# Reading an antibody interface on HicA

The target is HicA, the toxin of a bacterial toxin-antitoxin system. The site spans the end of a helix, a neighboring pair of strands and their loops, offering charged, hydrophobic and backbone contacts. The binder is an antibody Fv. All structures and binding effects here are inferred by computation, not observed.

Target: MPMTPKEMVRLLKKNGFIYIKSNNGSHQKYHHPGRNITLSVPMHAKELKKGIERQLLKEAGLKPSQNGGKS

Starting binder: VH: QVQLVQSGAEMKKPGSSVKVSCKASGGTSISTSIDWVRQAPGQGLEWMGGIDPESGTTKYAEKFQGRLTITADRATNTAYMELSSLRFEDTAIYYCARGYIVRDVFALIAYWGQGTLVTVSS VL: DIVMTQSPLSLPVTPGEPASISCRSNQSLVDDDGDNRLNWYLQRPGQSPQVLIYFVYNRAPGVPDRFSGSGSGTDFTLKISRVEAEDVGVYYCMQALEQPLTFGPGTKVDIK

Modelled complex:
């Protein structure tokens, strides 16, 4: 199940991202000063689309939940 | 590489004004502010104010309202502070700092210039 | 204005040993998102200040992992797990919750 926008934001903040601004009511920008990475998180849906979640995690250098026993 | 280069030291008389420049090099696509922080000899740090060069929004500590003007020239990536009606107590090193704006607060998560000594003496 | 205090104001250290600096604010630094807006800066002798830690926990670029921050609300701590000679200077906390931004008085860290 994809995470919610709020869950994604919480994870990004735990990993050093800061809120810099909203482009409009539907997206928020989060920036990591040390890594100089900026992500745009869609805030309008109950859950992130799976492709968007994967892209955000990849760009943030974070992994989705692990299934154990896999490499 | 972000660098902030400030104008040189100034010797001023009480009642006069000083204008200090701060040129930023090294670009970013993220909105940042240019803030001014001073440090009197042997003292701590005092935030004076700042500007968001994109919007032109300025913010000033109440202590400096009426005497401090902060401006920016986007074409040259240069910010300025002008402090008028100088007093002996205004003798300090004046730093500019380029930092991130976080929910409309100039957060001073920043790179700092080298400082500009302003000495006010008769 | 939010008043920031620090303890101790002077901290003699021995290289290789831990050090700890306390910072307090006269009101909560928690923003509307639940984040604590407290930063730490180091000013080495003869140099401009540099950010060490932003928003309590996050080390700025290039800052070694011997520096860590903790705390919430009104009470915050900077720790250096093993002090090195290059760590001498004045450490300032600062609140980034509301303007005017206000710094603590500084803690001067020197080698014994």
């Amino acid at each position: 199940m994809p995470m919610t926008p709020k869950e994604m934001v919480r994870l990004l903040k735990k990993n050093g991202f800061i809120y810099i601004k909203s482009n409009n009511g539907s997206h928020q920008k989060y920036h990591h000063p040390g890594r100089n990475i900026t992500l745009s998180v869609p805030m309008h849906a109950k859950e992130l689309k799976k492709g968007i979640e994967r892209q955000l995690l990849k760009e943030a250098g974070l992994k989705p939940s692990q299934n154990g026993g896999k490499s | 590489q972000v660098q902030l280069v400030q104008s040189g030291a100034e010797m001023k008389k009480p009642g006069s004004s000083v204008k200090v420049s701060c040129k930023a090099s090294g670009g970013t696509s993220i909105s940042t502010s240019i803030d001014w922080v001073r440090q009197a000899p042997g003292q701590g740090l005092e935030w004076m104010g700042g500007i968001d060069p994109e919007s032109g929004t300025t913010k000033y500590a109440e202590k400096f309202q009426g005497r401090l003007t902060i401006t920016a020239d986007r074409a040259t990536n240069t910010a300025y502070m002008e402090l008028s009606s100088l007093r002996f107590e205004d003798t300090a090193i004046y730093y500019c700092a380029r930092g991130y704006i976080v929910r409309d607060v100039f957060a001073l998560i920043a790179y700092w210039g080298q400082g500009t000594l302003v000495t006010v003496s008769s | 204005d939010i008043v920031m205090t620090q303890s101790p104001l002077s901290l003699p250290v021995t290289p290789g040993e831990p050090a700890s600096i306390s910072c307090r604010s006269n009101q909560s630094l928690v923003d509307d998102d639940g984040d604590n807006r407290l930063n730490w800066y180091l000013q080495r002798p003869g140099q401009s200040p540099q950010v060490l830690i932003y928003f309590v926990y996050n080390r700025a670029p290039g800052v070694p992992d011997r520096f860590s921050g903790s705390g919430s609300g009104t009470d915050f701590t900077l720790k250096i797990s093993r002090v090195e000679a290059e760590d001498v200077g004045v450490y300032y906390c600062m609140q980034a919750l509301e303007q005017p931004l206000t710094f603590g008085p500084g803690t001067k860290v020197d080698i014994k």

Numbering is sequential along each chain. Binder residues carry VH or VL; unprefixed residues belong to the target. Each variant is built on the incumbent, the best design so far.

## VH S31L+Y100F+R103Q and VL F55W

VH Y100 packs against I18, H31 and P33 and hydrogen-bonds to H31. VH S31 grazes K21, VH R103 rests on Y19 near K13, and VL F55 touches I18. Predicted binding after these changes is far worse than the incumbent's. No reliable pose emerges, leaving the cause open.

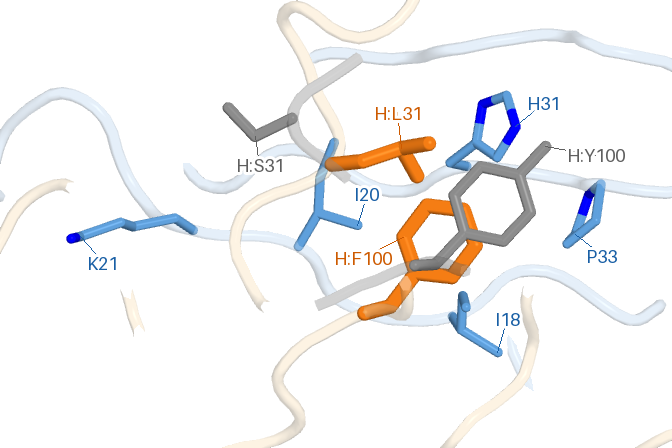
VH Y100F+S31L near I18, H31 and P33, with old side chains gray, new ones orange and target residues blue. Here and below, any dashes link polar atoms that lie close in one sampled model; only those that persist from model to model count as bonds in the text.

## VL N58H

VL N58, in CDR-L2, only brushes K13 and G16. Adding this change should make binding tighter. The histidine hydrogen-bonds to the K13 backbone and packs against K14 and G16, so a polar ring seems to suit the helix end, where backbone carbonyls are typically exposed. This becomes the incumbent.

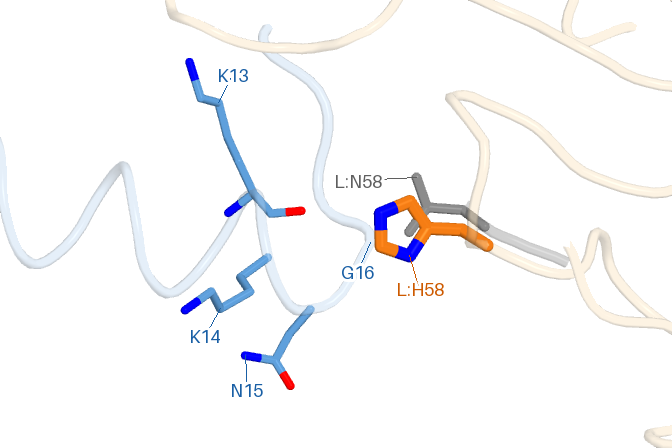
VL N58H beside K13, K14, N15 and G16.

## VH I30H+R103G and VL A60F+Q99N

VH I30 lies against I20 and H31, and VH R103 against Y19; neither VL residue makes steady contact. The combination is predicted to hurt binding. VL F60 reaches P33 and G34, but the pose shifts, VH H30 keeps only I20, and VH G103 leaves Y19. VH V102 and VH I109 also lose I18, perhaps outweighing the gains.

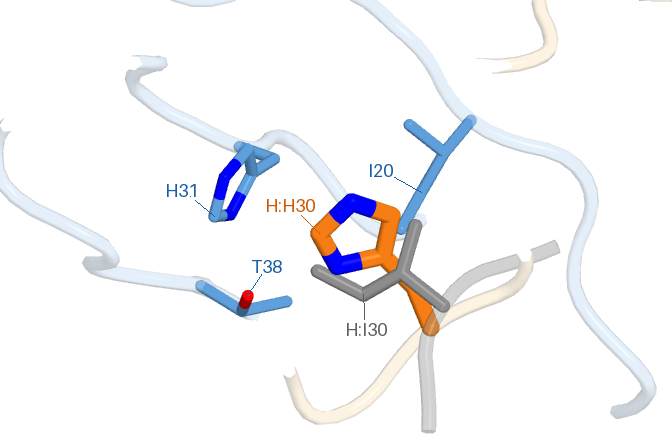
VH I30H near I20, H31 and T38.

## VL R37L

VL R37 has no lasting target contact. This variant is expected to reduce binding. The leucine makes none either, so contacts do not explain the result.

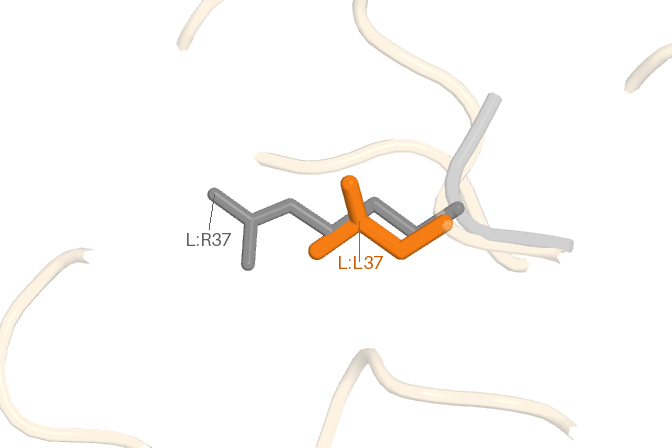
VL R37L, with no target residue close enough to draw.

## VH Y100N+V102I+R103W and VL H58Y

VH Y100 and VH V102 share I18, VH R103 touches Y19, and VL H58 holds the helix end. Modelled binding falls far below the incumbent's. The complex cannot be placed confidently; disturbing both sides of the interface may be too much.

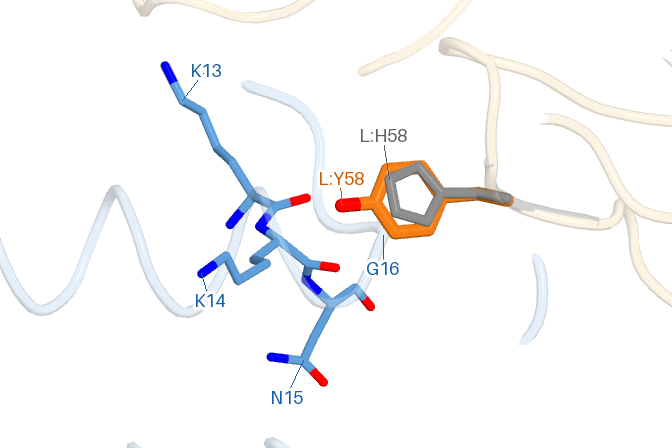
VL H58Y overlaid on the earlier pose, beside K13 through G16.

## VH D52Y+S55G+R103G and VL D35L

VL D35 forms a salt bridge with K13 and VH R103 contacts Y19, while VH D52 and VH S55 make no steady contact. These changes should make binding much weaker. Leucine still packs against K13 but cannot pair with its charge. The VL H58 hydrogen bond and some packing on I18 and Y19 also disappear, and these losses plausibly add up.

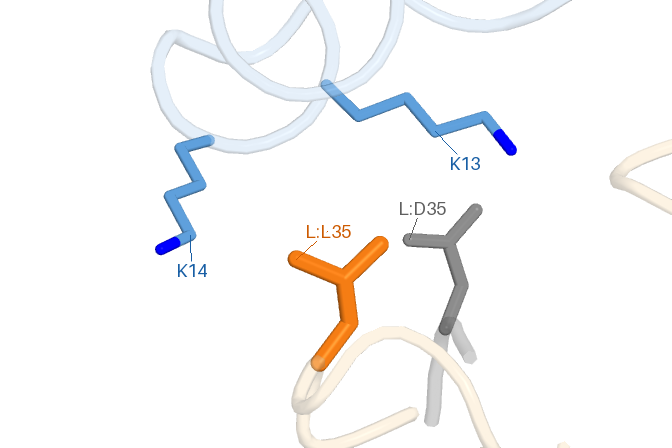
VL D35L beside K13 and K14.

## VH S31E+Y100L and VL Y54E+H58A

VL Y54, a framework residue, hydrogen-bonds to the G16 backbone and packs against G16, I18 and P33. VH Y100 and VL H58 are also well engaged, while VH S31 skims K21. The set is computed to hurt binding badly. No dependable pose results, possibly because so much ring packing is removed.

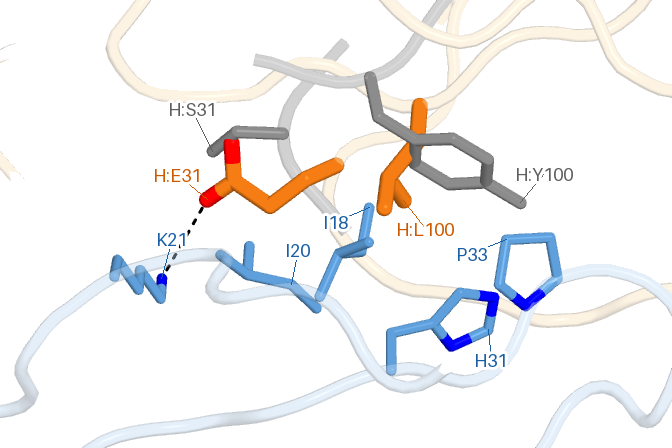
VH Y100L+S31E near I18, K21, H31 and P33.

## VL D35I

VL D35 packs against K13 and pairs with its charge. This variant is predicted to reduce binding. Isoleucine scarcely reaches K13, and VL H58 loses its backbone hydrogen bond. In this pose, the acid probably helps secure the helix end.

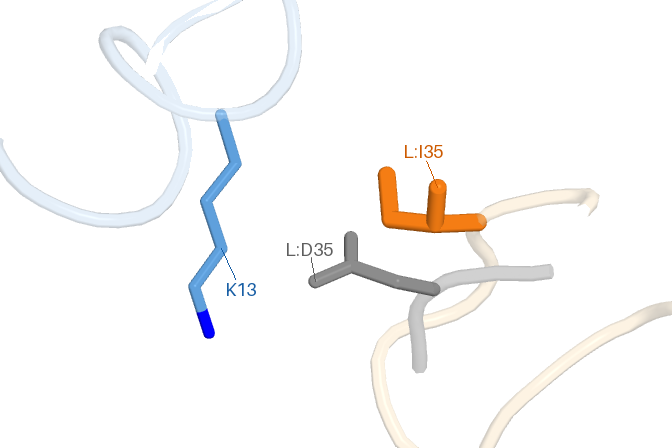
VL D35I beside K13.

## VH Y100F

VH Y100 sits against I18, H31 and P33, hydrogen-bonding to H31. Predicted binding with phenylalanine is worse than the incumbent's. The packing survives but the hydrogen bond goes, suggesting that the hydroxyl contributes in this setting.

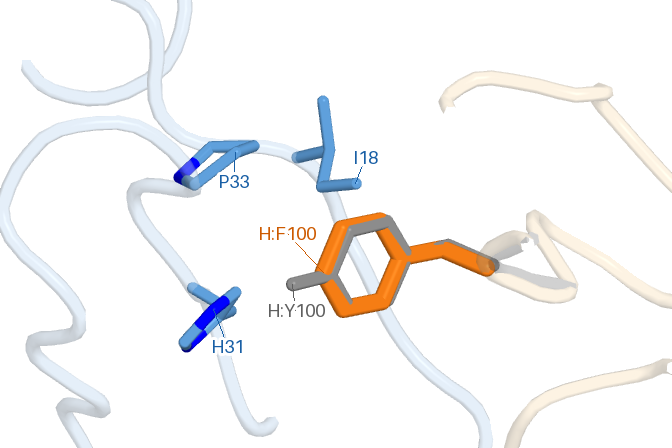
VH Y100F against I18, H31 and P33.

## VH I30R+Y100W+R103G and VL F55W

VH I30 touches I20 and H31, VH R103 touches Y19, and VH Y100 and VL F55 meet I18. Together these changes should weaken binding. Both tryptophans reach I18, but VH W100 trades P33 for I20 and lacks the H31 hydrogen bond, while VH R30 disengages. Larger rings apparently do not compensate.

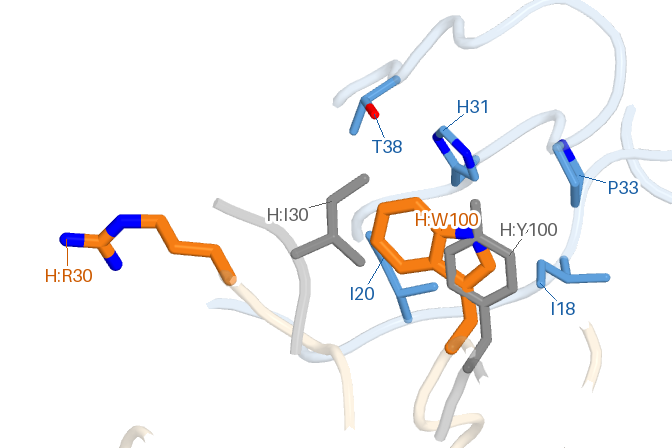
VH Y100W+I30R near I18, I20, H31 and P33.

## VH I30F+D52Q+R103F and VL Y54Q

VH I30 and VH R103 contact the strands, VH D52 has no steady partner, and VL Y54 bridges G16 and P33. The combination is expected to hurt binding severely. Its placement is uncertain, so losing the tyrosine is only one candidate explanation.

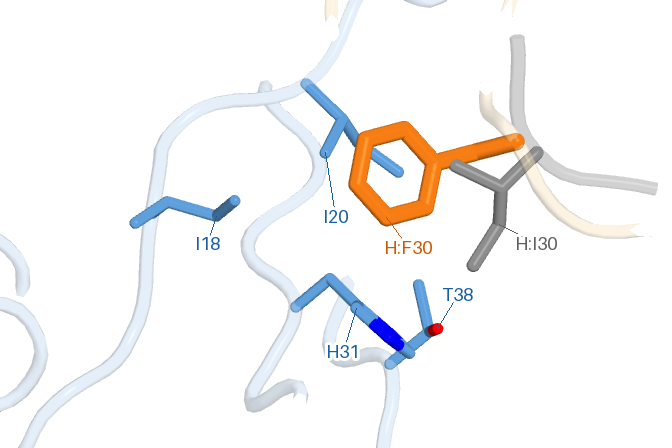
VH I30F overlaid on the earlier pose, near I20, H31 and T38.

## VH S29F+S31N and VL D35I+R59Q

VH S31 barely reaches K21 and VL D35 pairs with K13; VH S29 and VL R59 lack steady partners. This variant is predicted to improve binding, and becomes the incumbent.

The pose shifts. VH N31 hydrogen-bonds to the Y19 backbone and packs against I20, which VH Y100 now reaches too. VH F29 makes no steady contact, VL I35 grazes K13 and K14, and VL Q59 brushes H32 and G34. VL H58 gains N15 but loses its bond to K13. An amide suits an exposed strand edge, though no change is isolated. VL D35I was unfavorable alone, so its companions may offset or remove its cost.

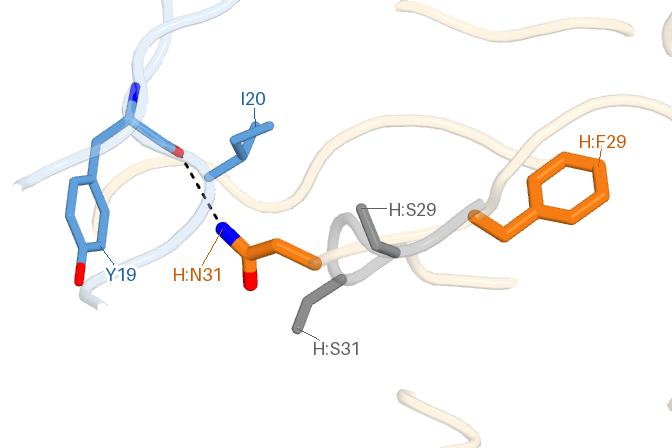
VH S31N+S29F near Y19 and I20, with the old binder overlaid on the new pose.

## VH N31E and VL I35V+Y54W+Y57D

VH N31 holds the Y19 backbone, and VL Y54 now hydrogen-bonds to both G16 and H32. VL I35 skims K13 and K14; VL Y57 has no steady contact. Computed binding is far worse than the incumbent's. VH E31 and VL W54 still pack against the target, but neither retains those hydrogen bonds, a likely cost.

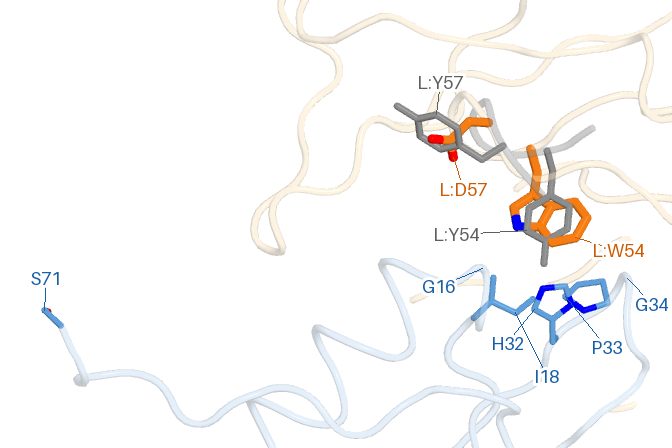
VL Y54W+Y57D near G16, H32 and P33.

## VL D33A+I35L+Y54I+Y57I

VL D33 forms a salt bridge with K13 and VL Y54 links G16 to H32, while VL I35 and VL Y57 contribute little contact. These changes should greatly weaken binding. No trustworthy pose is found; the aliphatic replacements could not supply those polar interactions.

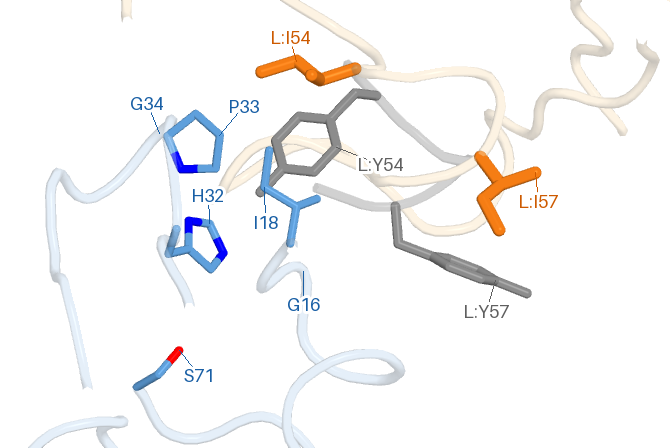
VL Y54I+Y57I near G16, H32 and P33.

## VH N31V+Y100G and VL I35T+P61L

VH N31 and VH Y100 grip the strands, VL I35 brushes the helix, and VL P61 rests on P33 and G34. The set is predicted to hurt binding greatly. The arrangement is unresolved, though glycine would plausibly leave a gap where the tyrosine was.

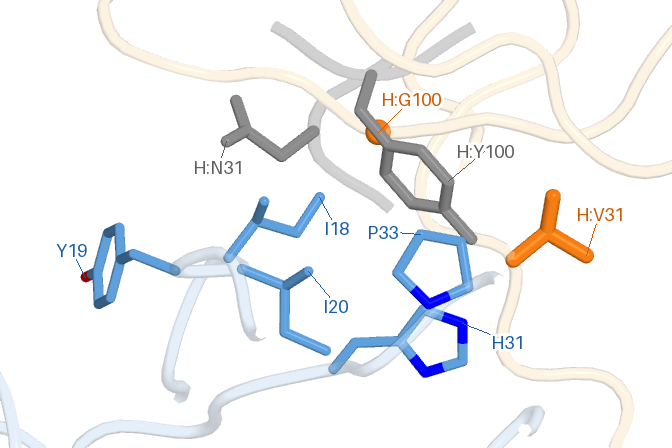
VH Y100G+N31V near I18, Y19, I20 and H31.

## VH I30H+E54Y+R103G and VL Y57F

VH I30 now contacts I20 and K21, and VH R103 sits near the similarly charged K13. VH E54 and VL Y57 lack steady contacts. This variant is expected to improve binding, and is carried forward.

VH H30 keeps K21, and the other new residues make no lasting contact. Removing the arginine may relieve repulsion, although VH R103G also appeared in unfavorable combinations, in which the arginine had been packing against Y19. VH Y100 loses its H31 hydrogen bond, so that bond is not always required.

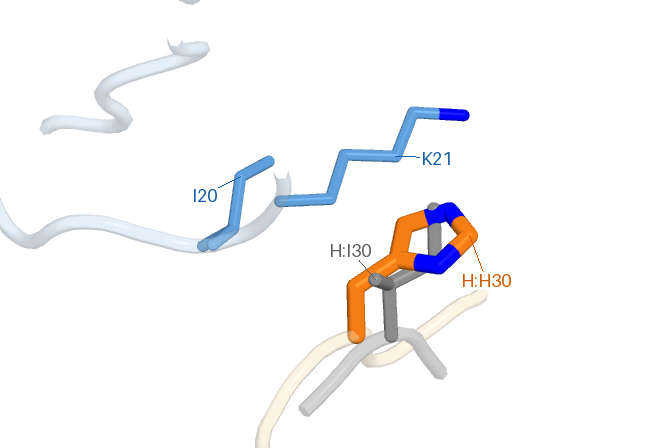
VH I30H beside I20 and K21.

## VH N31S+Y100W and VL D33E+Y54I

VH N31 bonds to Y19, VH Y100 covers I18, I20 and P33, VL D33 pairs with R10 and K13, and VL Y54 bonds to G16 and H32. Predicted binding is far below the incumbent's. The pose shifts, adding bonds to K21 and H31. However, VL E33 loses R10, VL I54 retains only P33, and VL H58 loses its hydrogen bond to the G16 backbone. The weakened VL grip probably outweighs the gains.

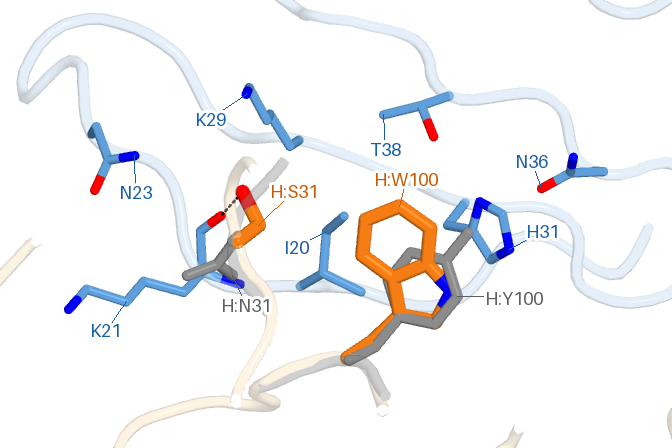
VH Y100W+N31S near I20, K21 and H31, with the old binder overlaid on the new pose.

## What the target asks of a binder

The best design carries VH S29F+I30H+S31N+E54Y+R103G and VL D35I+Y57F+N58H+R59Q. Its interface is modelled with confidence, and its predicted binding is far better than the starting design's.

Final binder: VH: QVQLVQSGAEMKKPGSSVKVSCKASGGTFHNTSIDWVRQAPGQGLEWMGGIDPYSGTTKYAEKFQGRLTITADRATNTAYMELSSLRFEDTAIYYCARGYIVGDVFALIAYWGQGTLVTVSS VL: DIVMTQSPLSLPVTPGEPASISCRSNQSLVDDDGINRLNWYLQRPGQSPQVLIYFVFHQAPGVPDRFSGSGSGTDFTLKISRVEAEDVGVYYCMQALEQPLTFGPGTKVDIK

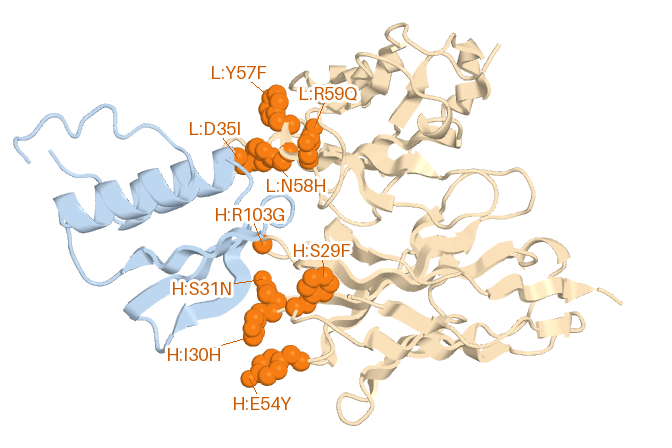
The final complex, with the target pale blue, the binder pale orange and changed side chains as orange spheres.

The predictions favor polar side chains that meet exposed backbone: VL H58 and VL Y54 at G16, and VH N31 at Y19. Only the histidine's benefit was isolated. They also favor tyrosine at VH 100 over I18, I20 and P33, and aspartate at VL 33 facing R10 and K13. VL P61 on P33 and G34, VH H30 on K21 and VL I35 on K14 complete the packing.

Avoid replacing VH Y100 or VL Y54: every such variant fared worse, though most included other changes. Avoid trading hydrogen bonds for bulk, and be wary of positive charge near K13. Reassess VL 35 and VH 103 whenever the pose moves, since their preferences appear to depend on context.